Side-chain replacements in a minibinder against a plasmid stabilization protein

The target was a plasmid stabilization protein from the Parcubacteria group.

Target sequence: MLAIDVWPPAKEFIESISSKHARQVIKRIERLADNPLPPQSKLLEGYAPLRRLRSGDYRIIYFVHQNVLKVPLVDRRNDDKIYHRLKQMFG

Starting binder sequence: SKKEELIRELSKNAREFSKKIKSKEIRERYLSKVREALESAAEKSLEELENEVSDAAFEARKEEKNQ

Predicted starting complex, target first:
Amino acid sequence: MLAIDVWPPAKEFIESISSKHARQVIKRIERLADNPLPPQSKLLEGYAPLRRLRSGDYRIIYFVHQNVLKVPLVDRRNDDKIYHRLKQMFG
Amino acid sequence: SKKEELIRELSKNAREFSKKIKSKEIRERYLSKVREALESAAEKSLEELENEVSDAAFEARKEEKNQ
Repeated sequence: MLAIDVWPPAKEFIESISSKHARQVIKRIERLADNPLPPQSKLLEGYAPLRRLRSGDYRIIYFVHQNVLKVPLVDRRNDDKIYHRLKQMFG
Repeated sequence: SKKEELIRELSKNAREFSKKIKSKEIRERYLSKVREALESAAEKSLEELENEVSDAAFEARKEEKNQ
């Protein structure tokens, strides 16, 4: 089971949504720390090592580094702004 | 198998990411690390394999950002 490191942008987003949805997202992140390669997880094309996992209305962007689950971003699944954020953070 | 699928996914993703690495030295080091990890994949768990390839990619991004 991996240690979890939620980065400020993801934390701020989780704090901005309803408490019910925040708990669901947090629970999904905890399950990723137990199994970071669920069948629904996909590598983000051109953004190695980032993976995405869809959870309801939300998208969790994560990767594993030195046995820590890193979570740089969470956002709404249909929001194209994520690619601007990814470019700013990772190029 | 799941391992074979992961190897194909990681190989494809590494090829695509390497195109974004401008420094030839950094790109070659990155691809060498990925190749070594994948060549010994049979001796590793899925998580170990993912972790090694992920670390190589993260290091390449960090090295290029510092140039």

All structures and binding outcomes described here were computed from models of the two proteins together, and none was measured.

The first step, Glu59→Asp in the binder's third helix, came out far behind the starting design in the prediction. Glu59 had made no steady contact with the target, yet with the shorter acid the binder could not be placed reliably. The contacts did not explain this, although aspartate's lower helix propensity may have contributed. The starting design remained the incumbent.

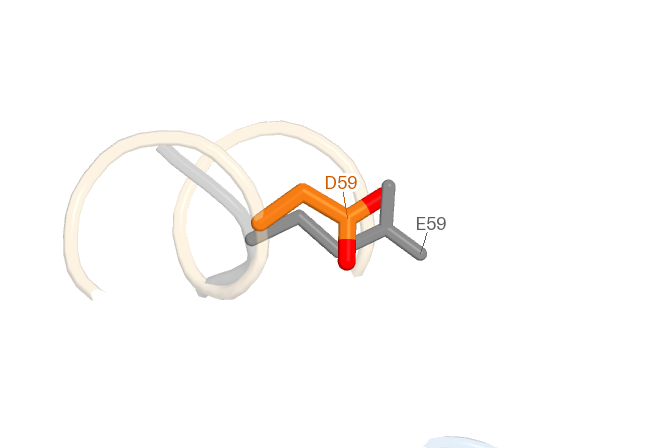
Glu59→Asp overlaid on the earlier pose, with the old side chain gray and the new one orange; target residues, blue in close-ups, are too distant to appear here. Only one of the repeated predictions is pictured each time, with dashes for its possible hydrogen bonds; the text follows the consensus of the predictions, so the two can differ.

Asp55→Ser, one turn earlier on the same helix, was computed to be strongly unfavorable. Asp55 had formed hydrogen bonds to target His65 and the backbone of Gln66, where a strand runs into a loop. The variant had no dependable binding geometry, so the serine's contacts were unknown, but a shorter, uncharged side chain may have served this polar site less well.

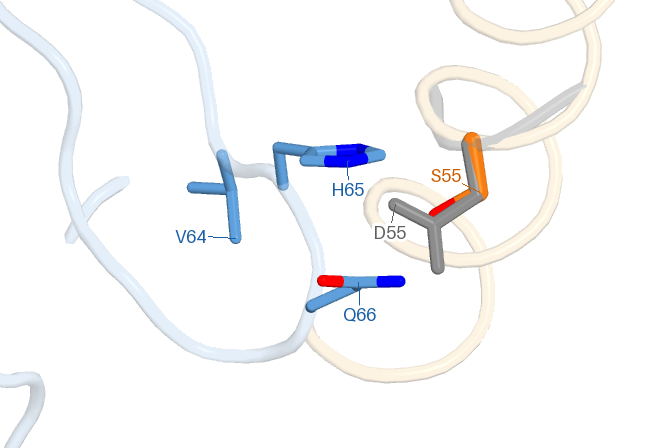
Asp55→Ser overlaid on the earlier pose, beside target Val64, His65 and Gln66.

With Asp55→Tyr and Phe58→Ile together, predicted affinity was much lower. Binder Phe58 had rested against target Phe63 and His65, next to the hydrogen bonds of Asp55. No convincing complex emerged. Either the bulk of tyrosine at a polar site or the loss of the ring at position 58 could have been responsible.

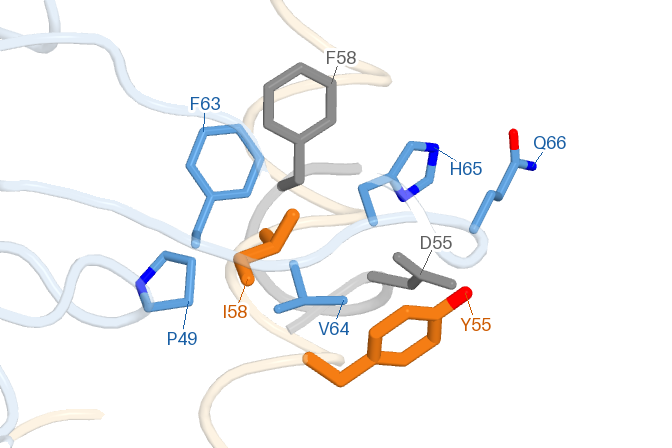
Asp55→Tyr and Phe58→Ile with target Pro49, Phe63, Val64, His65 and Gln66.

The next step combined Asp55→Gly with Arg61→Lys and fell far behind in the prediction. In the incumbent, Arg61 of the third helix lay against target Tyr47 and Phe90 and hydrogen-bonded to the backbones of Ala48 and Phe90. Lysine keeps the charge but lacks the broad guanidinium group suited to such bridging, while glycine removes a side chain and tends to loosen a helix. The variant's placement was uncertain, and the two effects could not be separated.

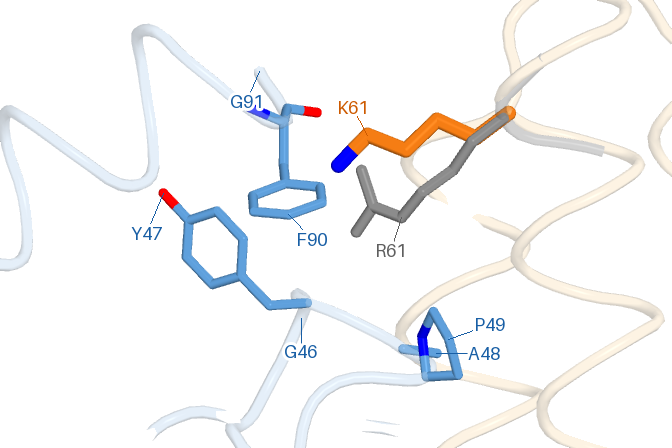
Arg61→Lys overlaid on the earlier pose, near target Tyr47, Ala48 and Phe90.

Pairing Phe17→Trp with Phe58→Ile lowered predicted affinity sharply. Phe17, on the binder's first helix, had covered target Ala48, and a larger indole may have fitted poorly against that loop. The aromatic contact at binder position 58 was removed at the same time, however, so the lack of a well-defined complex could not be assigned to tryptophan.

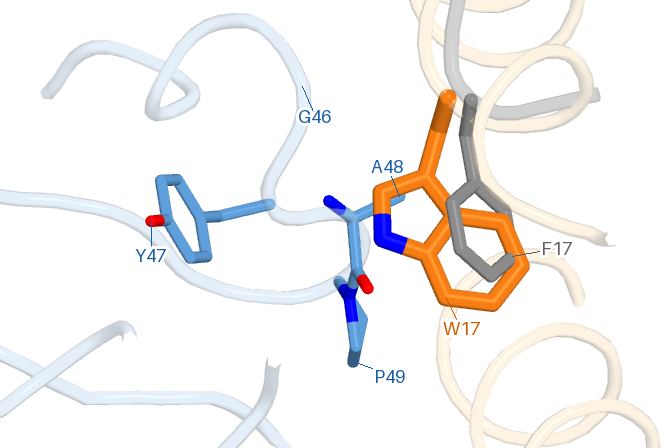
Phe17→Trp overlaid on the earlier pose, facing target Gly46, Tyr47, Ala48 and Pro49.

Phe58→Thr, made alone, was computed to be highly unfavorable. The model no longer settled on a binding arrangement. Threonine is small, polar and branched near the backbone, and it probably could not replace the broad surface that phenylalanine had presented to target Phe63 and His65.

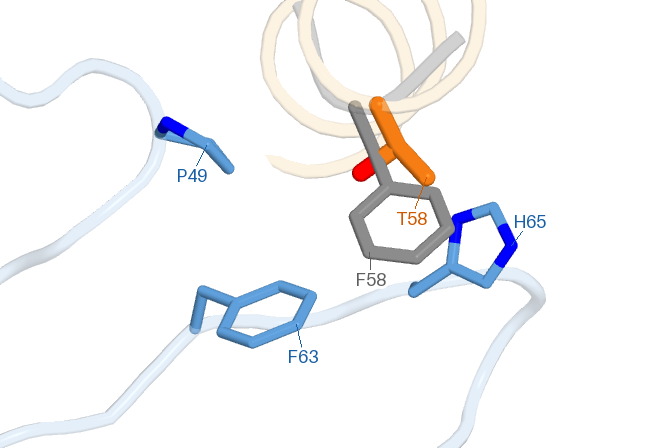
Phe58→Thr overlaid on the earlier pose, with target Pro49, Phe63 and His65.

Leu46→Asp with Arg61→Leu came out far behind in the prediction. Binder Leu46 had only grazed target Leu37, and aspartate put a charge at this formerly nonpolar position in the third helix. A leucine side chain at position 61 could offer none of arginine's hydrogen bonds to the target backbone. Either change might have accounted for the unreliable placement, and the starting design was still the incumbent.

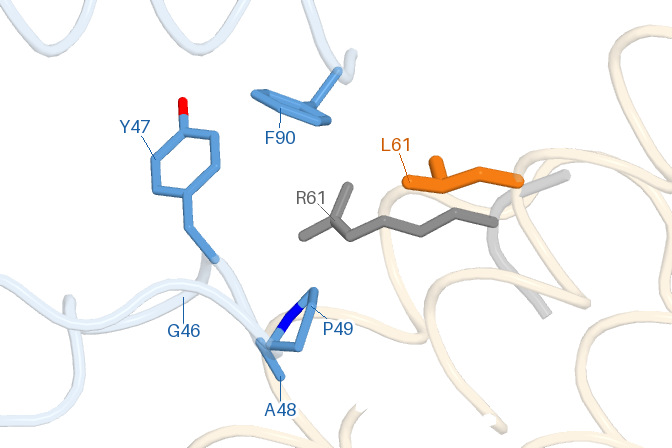
Arg61→Leu among target Gly46, Tyr47, Ala48, Pro49 and Phe90.

Glu47→Val with Lys62→Leu, both in the third helix, came out far ahead in the prediction. Val47 sat against target Pro36, as the glutamate had, while position 62 made no lasting target contact before or after. Binder Asn51 also gained a hydrogen bond to the backbone of target Asn67. A compact hydrophobic side chain plausibly suited the proline ring better than a charged one, but Leu62 may have helped within the binder, and neither replacement was made alone. Both were carried forward in the new incumbent.

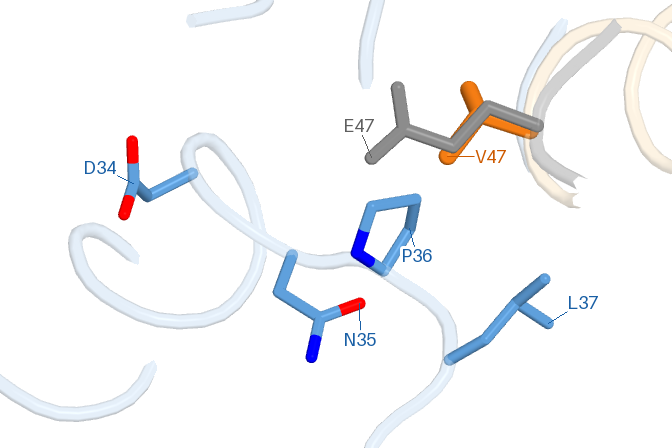
Glu47→Val beside target Asp34, Asn35, Pro36 and Leu37.

On this background, Asp55→Ser gave a much lower predicted affinity. Serine kept the hydrogen bonds to target His65 and the Gln66 backbone. The losses lay in the first helix, where binder Asn13 no longer bonded to the backbone of target Leu44 and binder Glu16 no longer rested on target Glu45. The shorter side chain may have held its partners at the cost of a shift in the binder's seating.

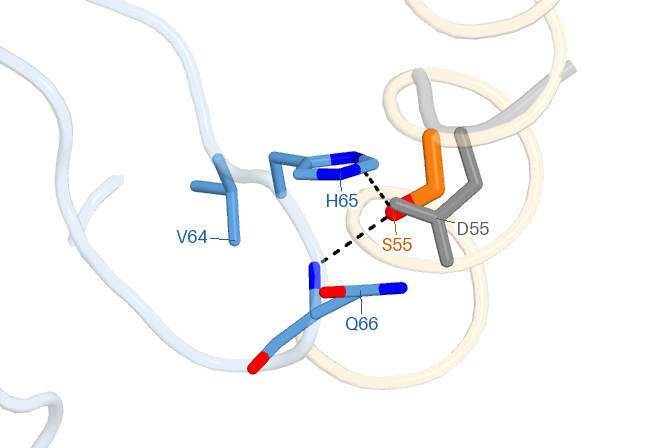
Asp55→Ser with target Val64, His65 and Gln66.

The double replacement Ser54→Ile and Phe58→Ala was computed to be very unfavorable. Binder Ser54 had hydrogen-bonded to the backbone of Val64 in a target strand. Isoleucine added bulk and removed the hydroxyl, while alanine took away the ring that had met target Phe63 and His65. Both were plausible reasons why no trustworthy complex was obtained.

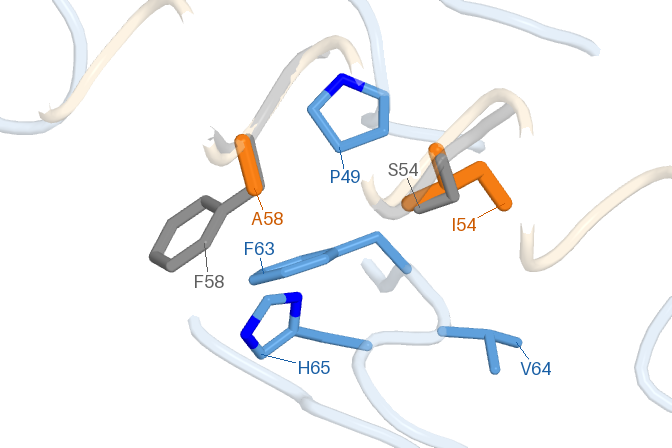
Ser54→Ile and Phe58→Ala overlaid on the earlier pose, with target Pro49, Phe63, Val64 and His65.

Phe58→Ser left the design far behind the incumbent in the prediction. As with threonine, the binder's position on the target could not be established. That small polar residues fared so poorly on two backgrounds suggested that target Phe63 and His65 needed a large, probably aromatic, partner.

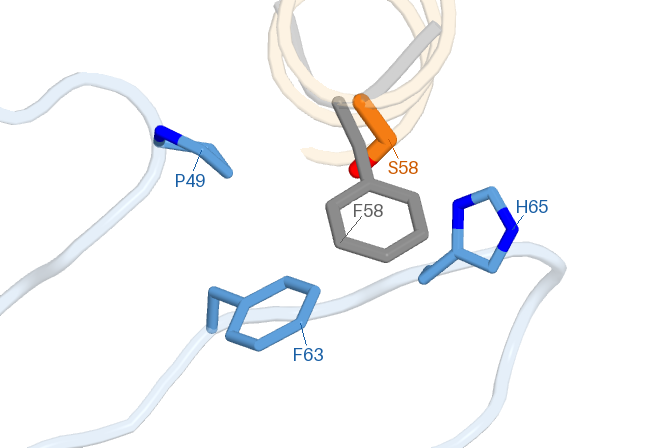
Phe58→Ser overlaid on the earlier pose, near target Pro49, Phe63 and His65.

Lys2→Arg, at the beginning of the first helix, gave a higher predicted affinity. The lysine had no consistent partner on the target, whereas arginine formed a hydrogen bond to the backbone of target Leu37. Since the charge was unchanged, the gain probably came from the reach and hydrogen-bonding geometry of the guanidinium group, which added a hold on the loop already contacted by binder Val47. Arg2 joined Val47 and Leu62 in the incumbent.

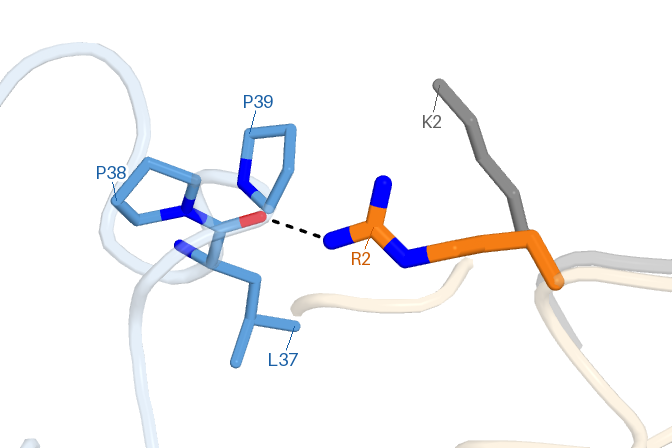
Lys2→Arg beside target Leu37, Pro38 and Pro39.

Val47→Ala was computed to be strongly unfavorable. Valine had lain against target Pro36, but alanine lost that contact and merely brushed Leu37. Alanine is the better helix former, so the loss pointed to a need for enough nonpolar bulk to reach the proline. It also showed that Leu62 could not sustain the incumbent's standing with alanine at position 47.

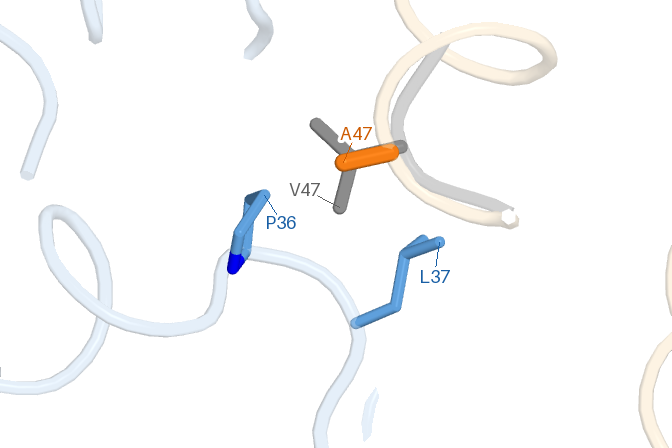
Val47→Ala with target Pro36 and Leu37.

When Lys12→Tyr was combined with Ser54→Leu, predicted affinity dropped steeply. Lys12, in the binder's first helix, had not engaged the target steadily, whereas Ser54 had bonded to the backbone of target Val64. The variant found no secure placement. Crowding and loss of the hydroxyl at position 54 would fit both this result and that with isoleucine, although each came with a second replacement.

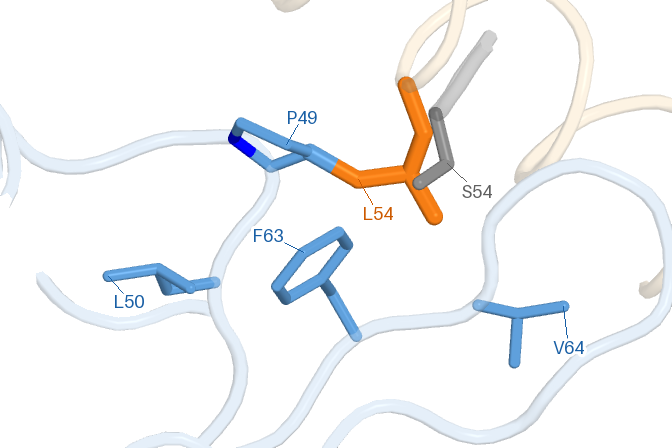
Ser54→Leu near target Pro49, Leu50, Phe63 and Val64.

Asp55→Ser, now made in the incumbent carrying Arg2, again came out far behind in the prediction. Here the aspartate had pressed against target Gln66 as well as bonding to its backbone and to His65. The serine variant yielded no reliable arrangement from which to read contacts, and the added arginine evidently had not made Asp55 dispensable.

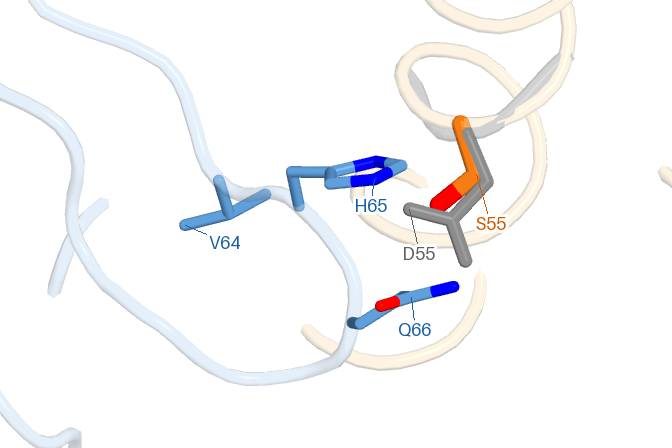
Asp55→Ser overlaid on the earlier pose, facing target Val64, His65 and Gln66.

Glu16→Ala together with Asp55→Ser was computed to be unfavorable, though less so than the serine alone. Ser55 kept the bond to the backbone of target Gln66 but lost the packing there and the bond to His65. Binder Glu16 had lightly touched target Gly46, and Ala16 skimmed both Glu45 and Gly46. Elsewhere, binder Phe58 gained contact with target Trp7, while binder Asn13 lost its bond to the backbone of target Leu44. Removing a negative charge near target Glu45 may have offset part of the cost of serine, but the incumbent was retained.

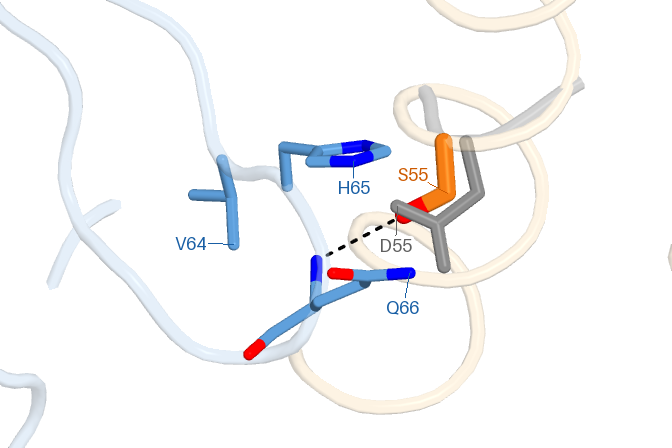
Asp55→Ser beside target Val64, His65 and Gln66.

The best design overall carried Lys2→Arg, Glu47→Val and Lys62→Leu. It stood far ahead of the starting design in the prediction, and its interface was modeled with confidence.

Final binder sequence: SRKEELIRELSKNAREFSKKIKSKEIRERYLSKVREALESAAEKSLVELENEVSDAAFEARLEEKNQ

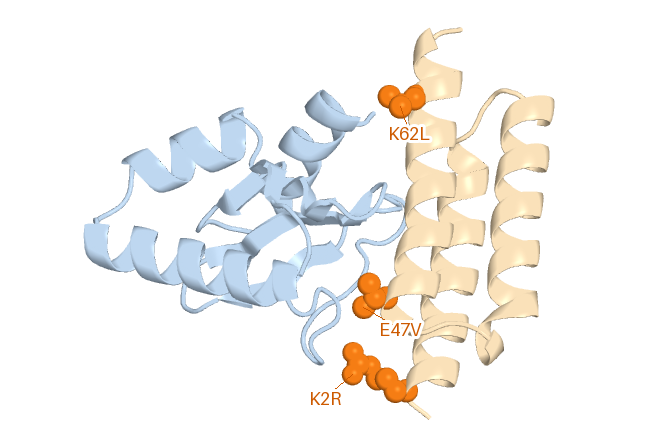
The final complex, with the target pale blue, the binder pale orange and the side chains of Arg2, Val47 and Leu62 as orange spheres.

Taken together, the predictions favored a binder whose first and third helices combined hydrogen bonds to the target backbone with well-fitted nonpolar contacts. On the third helix, the clearest preferences were for a hydrophobic residue such as valine at position 47 against target Pro36, aspartate at 55 beside target His65 and Gln66, and an aromatic ring at 58 against target Phe63 and His65. Paired replacements also suggested keeping a small hydroxyl side chain at 54 for the backbone of target Val64, and arginine at 61 for the backbones of target Ala48 and Phe90. On the first helix, arginine at position 2 was favored, reaching the backbone of target Leu37.

Other contacts supported the modeled interface without being tested individually. Binder Glu9 and Glu50 formed salt bridges with target Arg51, binder Asn13, Lys20 and Asn51 bonded to the backbone of target loops, and binder Phe17 and Ala57 covered target Ala48. The predictions argued against shrinking positions 47 or 58, exchanging Asp55 for serine and, less certainly, enlarging position 54. They also disfavored aspartate in place of binder Glu59, even though that position made no steady contact with the target.